# Antibody Fv variants against a bacterial HTH arsR-type domain-containing protein

The target is a bacterial HTH arsR-type domain-containing protein.

Target sequence: MKDHDMLAVLKALSNETRLNILCWLREPEKLEPDLPEVIKQEFPGSVCVGSIQEKSGLAQSVISSYLASLLKSGLLESRRYGQYTYYRLNEKGIDAFLEQFAAKLKAKK

Starting Fv, with the heavy (HC) and light (LC) chains each numbered sequentially: VH: QVQLVQSGAEVKKPGASVKVSCKAFGYTFTTDSIHWVRQAPGQGLEWVGWIDPLLDATRYAQKFQGRVTMTRDTSISTAYMELSRLRSDDTAVYYCARLGGTYPYYLDSWGQGTMVTVSS VL: DIQMTQSPSSVSASVGDRVTIACQASQYIGSRLNWYQQRPGKAPQLLIYKVTSLESGVPSRFSGSGSGTDFTLTINSLQPEDFATYYCQQIKVYISTFGGGTKLEIK

All structures and changes in binding here come from computation, not experiment.

## 1. HC D52->M

HC D52, in CDR-H2, only grazes target Q83 and Y84. With D52->M, the binder is predicted to hold the target less tightly than the starting design does.

The mutant has no reliable modelled pose, so there are no contacts to explain the drop. The starting design remains the template, the best design so far and the base for the next swap.

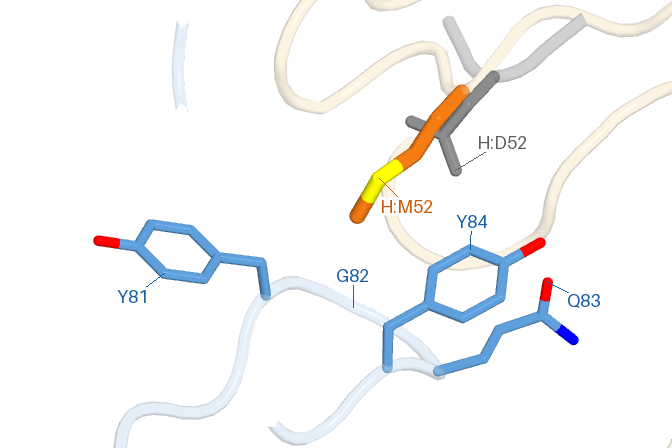
HC D52->M near target Y81, G82, Q83 and Y84, with the old side chain gray, the new one orange and the target's residues blue. Here and below, any dashes link polar atoms that lie close in one sampled model; the description keeps to bonds found in a majority of the models.

## 2. HC Y103->Q

HC Y103, in CDR-H3, rests against G50 and Q53 on a target helix. Against the template, Y103->Q is predicted to make a much poorer binder.

The complex can't be modelled with confidence. Glycine leaves a helix's backbone exposed, and a flat ring probably covers target G50 better than a flexible amide can. The tyrosine stays.

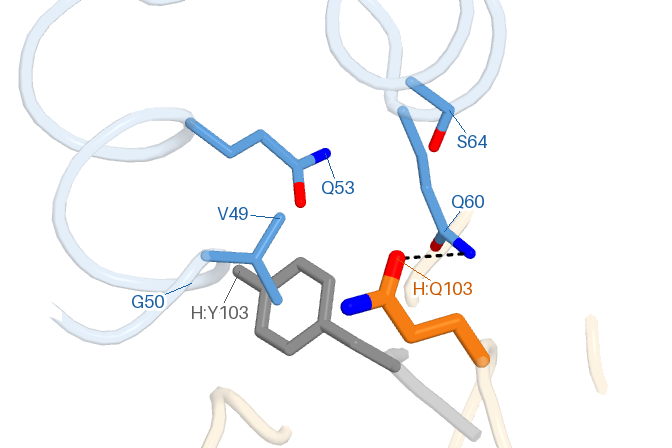
HC Y103->Q with target V49, G50, Q53, Q60 and S64.

## 3. HC D32->Y

HC D32, in CDR-H1, hydrogen-bonds to target Q83. With D32->Y installed, the Fv is expected to be a superior binder.

The tyrosine lies against target Q83 instead of bonding to it. Elsewhere, HC L55 picks up target Y84, and the HC S33 side chain loses its hydrogen bond to target Q83. Covering this loop glutamine with a ring may cost less than partly burying a charge beside it. This mutant becomes the template.

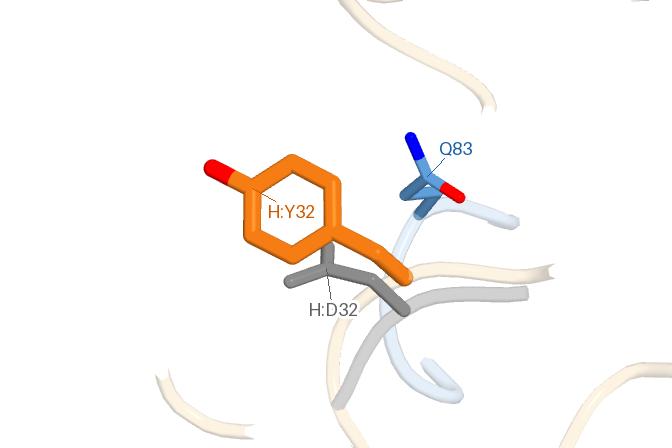
HC D32->Y beside target Q83.

## 4. HC A57->D

HC A57, in CDR-H2, touches target P36. For the A57->D mutant, we'd expect weaker binding than the template's.

The aspartate keeps that contact and adds a hydrogen bond to the backbone of target E37. HC S33 regains its bond to target Q83, while HC Y32 loses touch with that residue. The added bonds probably don't repay the cost of putting a carboxylate against a proline in an acidic stretch. The alanine is kept.

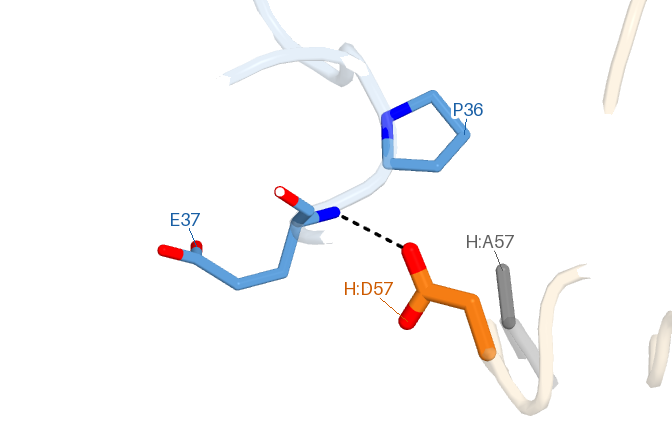
HC A57->D with target P36 and E37.

## 5. HC G101->Y

HC G101, in CDR-H3, hydrogen-bonds through its backbone to target Q83. G101->Y is predicted to impair binding severely.

No dependable pose emerges. There may be no room for a ring here, or the loop may need backbone angles that only glycine adopts easily. The template is unchanged.

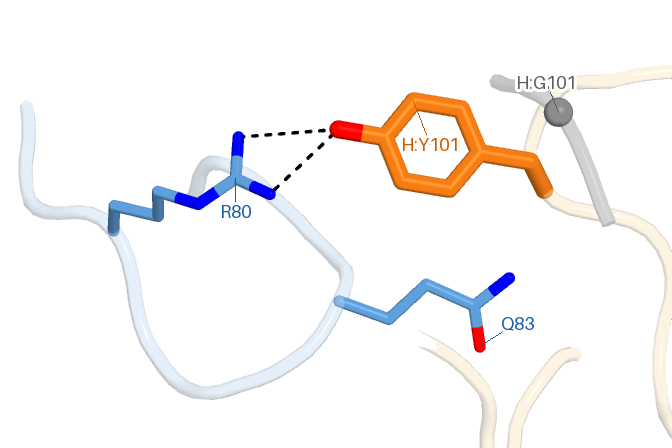
HC G101->Y near target R80 and Q83.

## 6. LC V93->F

LC V93, in CDR-L3, nestles against target C48, G50 and Y84. With V93->F, the binder is predicted to grip the target far less tightly.

The mutant's placement is uncertain. A reasonable guess is that valine already fills most of this space, and a rigid phenyl ring overfills it. The swap is dropped.

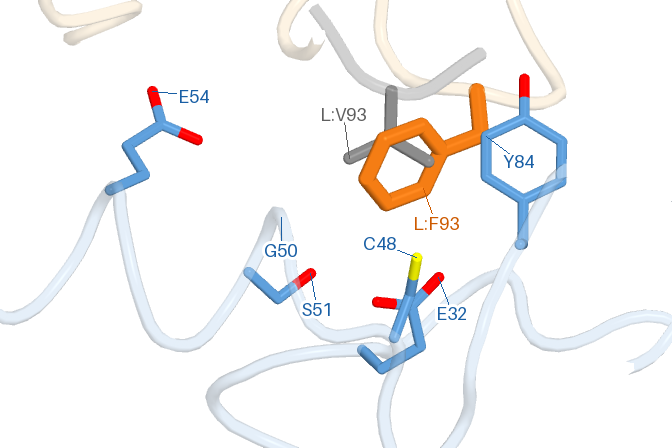
LC V93->F among target E32, C48, G50, S51, E54 and Y84.

## 7. HC Y103->T

In the current template, HC Y103 lies along target G50, Q53 and E54, and hydrogen-bonds to that glutamate. Y103->T is predicted to leave the Fv a poorer binder.

Threonine instead contacts target Q60, bonding to it through both backbone and side chain, while LC K92 comes against target E54. These contacts apparently can't replace the ring's broad coverage of the helix. The template keeps its tyrosine.

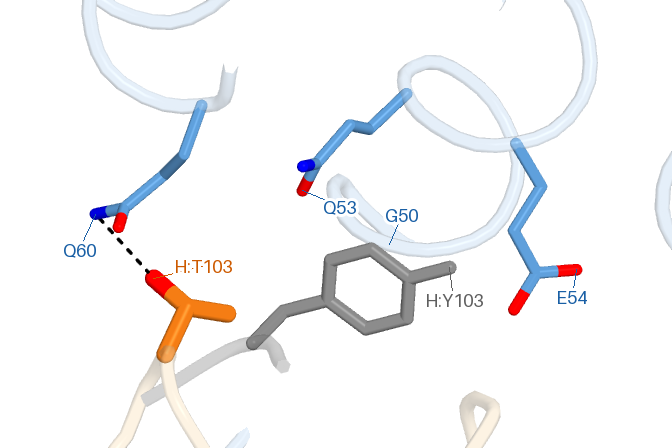
HC Y103->T with target G50, Q53, E54 and Q60.

## 8. HC G101->H

This swap puts histidine at HC G101, whose backbone bonds to target Q83. With G101->H installed, the Fv is expected to be a far inferior binder.

The model gives no trustworthy arrangement of the complex. Histidine and tyrosine differ chemically yet fare alike, which suggests a problem of bulk or backbone shape. Glycine stays.

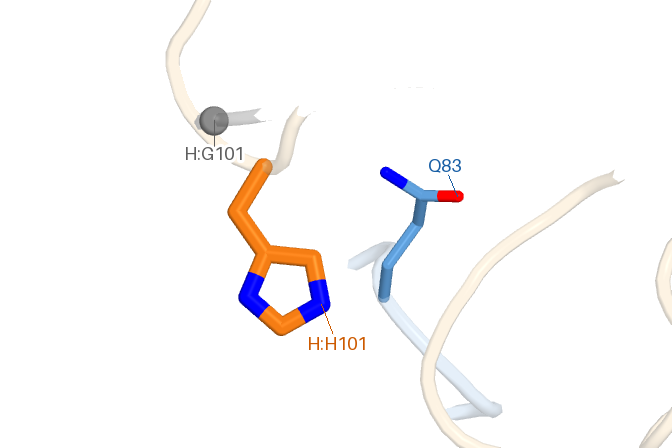
HC G101->H beside target Q83.

## 9. HC Y103->R

Here arginine replaces the HC Y103 ring that covers target G50, Q53 and E54. For Y103->R, we'd expect much weaker binding than the template's.

Arginine could in principle pair with target E54, but no convincing pose supports that. With glutamine and threonine also falling short, the site seems to prefer an aromatic face to polarity or charge alone. The template stands.

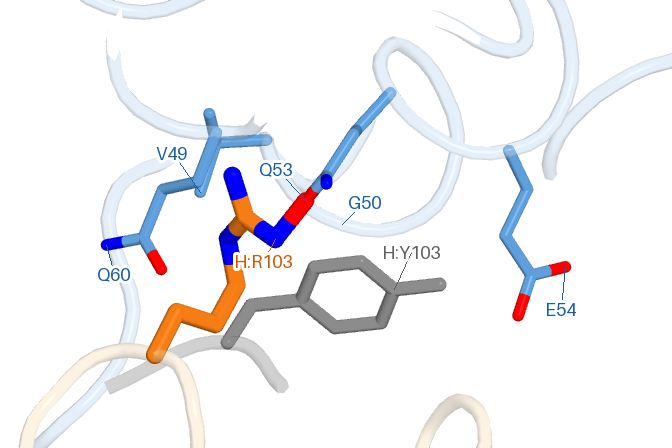
HC Y103->R with target V49, G50, Q53, E54 and Q60.

## 10. HC L55->D

HC L55, in CDR-H2, sits on a patch formed by target P36, V38, I39, Y81 and Y84. L55->D sharply impairs predicted binding.

The mutant can't be placed reliably. The patch is largely hydrophobic, so an aspartate would probably shed water with no countercharge to compensate. Leucine is retained.

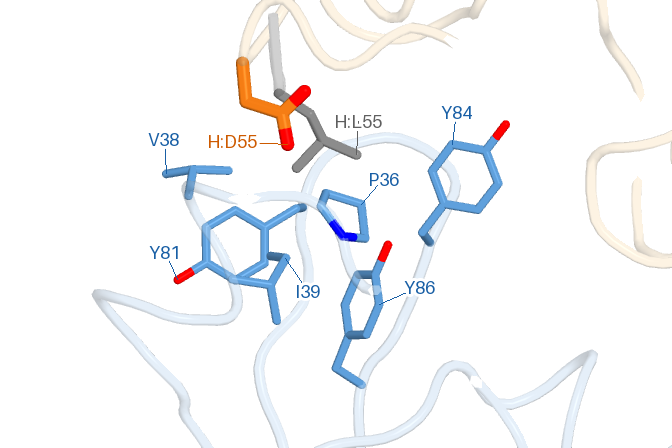
HC L55->D laid onto the template's pose, with target P36, V38, I39, Y81, Y84 and Y86.

## 11. LC V93->I

This swap puts isoleucine at LC V93, which contacts target C48, G50 and Y84. With V93->I, the binder is predicted to hold the target more tightly.

Isoleucine touches the same residues, but contacts shift elsewhere. HC S33 recovers its hydrogen bond to target Q83, HC R59 bonds to the backbone of target L35, and LC Y94 meets target D34. Meanwhile HC Y32 leaves target Q83, and HC L55 leaves target P36 and Y84.

One extra carbon probably fills the space more snugly while keeping valine's branched shape, which phenylalanine lacks. This mutant, still carrying HC D32->Y, becomes the template.

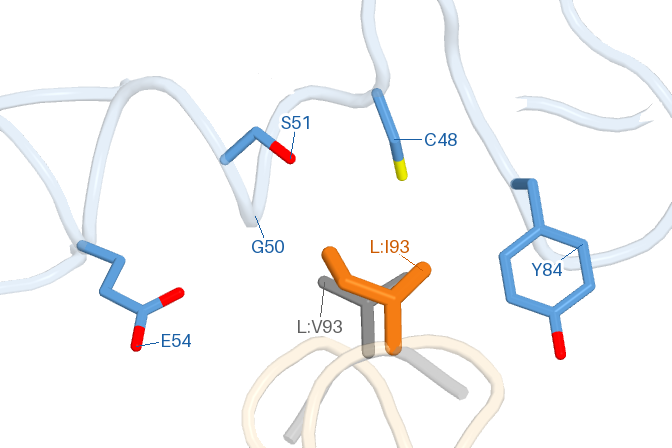
LC V93->I among target C48, G50, S51, E54 and Y84.

## 12. LC K92->G

LC K92, in CDR-L3, leans against target E54. Against the template, K92->G is predicted to make a much poorer binder.

The bound geometry is unclear. Glycine removes both the side-chain contact and a positive charge near the glutamate, and it may loosen the loop carrying LC I93 and Y94. Lysine stays.

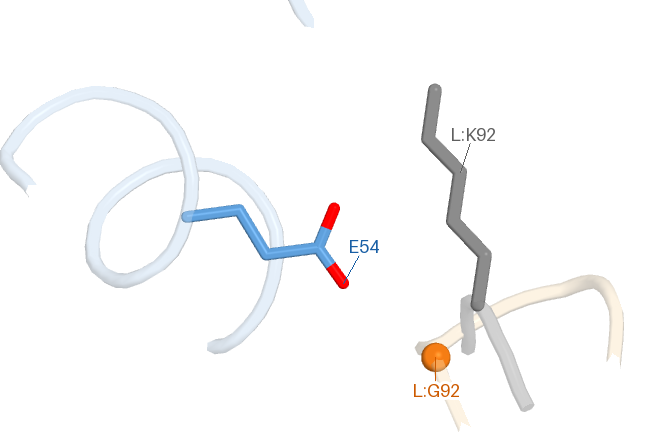
LC K92->G beside target E54.

## 13. HC D52->M

The template now carries HC D32->Y/LC V93->I, and HC D52 only brushes target Y84. With D52->M installed, the Fv is expected to be a far superior binder.

Methionine settles against target Y81, Y84 and Y86. HC Y32 returns to target Q83, HC S33 presses against target Y84, and HC R59 forms a salt bridge with target D34 while losing its bond to the target L35 backbone. HC L55 gives up target V38 and I39.

A flexible, sulfur-bearing side chain plausibly suits this aromatic cluster better than a carboxylate does. Yet the same swap lowers predicted binding in mutant 1, so the benefit seems to depend on one or both of the swaps adopted since. The contacts don't reveal which. This mutant becomes the template.

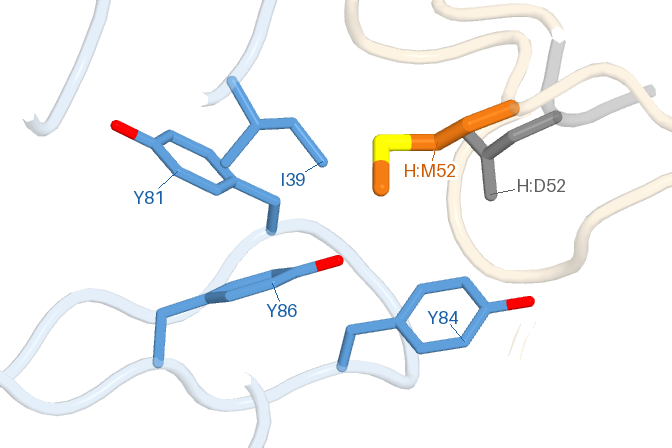
HC D52->M with target I39, Y81, Y84 and Y86.

## 14. LC R32->P

LC R32, in CDR-L1, lies against target E54 and forms a salt bridge with it. For R32->P, we'd expect far weaker binding than the template's.

Proline makes no lasting contact with the target. HC L55 regains target V38, and HC R59 loses target P36. The missing salt bridge is the likeliest cause, though proline could also distort the loop. Arginine is kept.

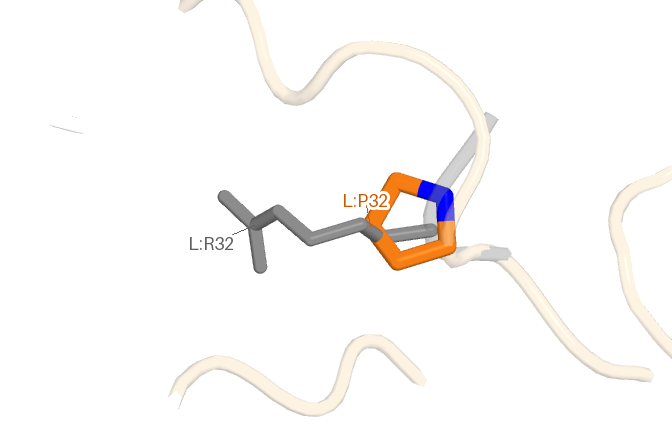
LC R32->P, with the template laid onto the mutant's pose and no target residue close enough to draw.

## 15. HC Y105->G

HC Y105, in CDR-H3, rests on target Y84. Y105->G is predicted to impair binding greatly.

Glycine has no consistent contact with the target. HC S33 also loses its side-chain hydrogen bonds to target Q83 and Y84 and its packing against the latter, while HC R59 gains a bond to the target L35 backbone. The ring probably helps hold target Y84 where CDR-H1 can reach it. The swap is dropped.

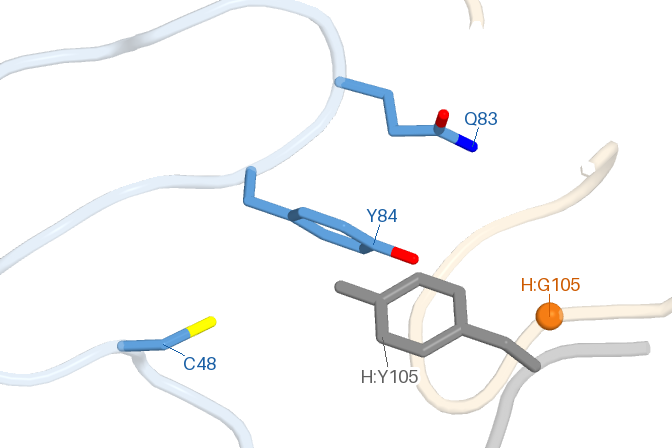
HC Y105->G with target C48, Q83 and Y84.

## The best design overall

Mutant 13, carrying HC D32->Y/HC D52->M/LC V93->I, ranks highest. It is predicted to bind far better than the starting design, and its interface is modelled with confidence.

Final sequence: VH: QVQLVQSGAEVKKPGASVKVSCKAFGYTFTTYSIHWVRQAPGQGLEWVGWIMPLLDATRYAQKFQGRVTMTRDTSISTAYMELSRLRSDDTAVYYCARLGGTYPYYLDSWGQGTMVTVSS VL: DIQMTQSPSSVSASVGDRVTIACQASQYIGSRLNWYQQRPGKAPQLLIYKVTSLESGVPSRFSGSGSGTDFTLTINSLQPEDFATYYCQQIKIYISTFGGGTKLEIK

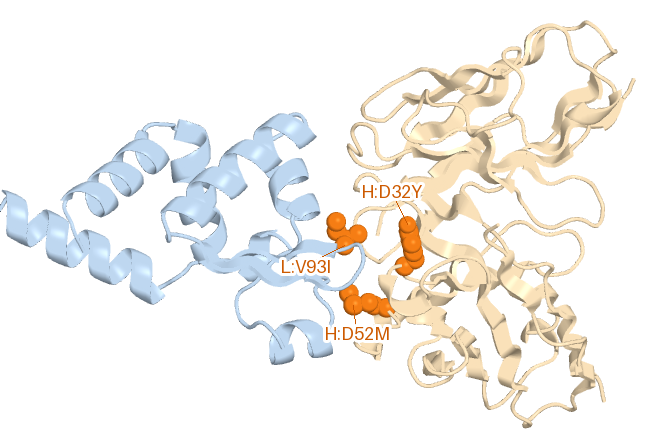
The whole final complex, with the target pale blue, the binder pale orange and the side chains that differ from the start as orange spheres.

## What this target wants from a binder

The predictions favor surrounding target Q83 and the nearby Y81, Y84 and Y86 with uncharged side chains. That means rings at HC 32 and 105, leucine at HC 55, and methionine at HC 52 in the right background. HC S33, HC W50 and LC Y94 add modelled hydrogen bonds there, though no swap tests them.

Along the target helix from G50 to E54, they favor tyrosine at HC 103, a medium-sized branched side chain such as isoleucine at LC 93, and positive residues at LC 32 and 92 facing the glutamate.

They disfavor acids at HC 55 and 57, rings at HC G101 or LC 93, nonaromatic polar replacements for HC Y103, and stripping away the side chains that meet target E54 or Y84. They also favor retesting a rejected swap once the template has changed, since its effect can reverse.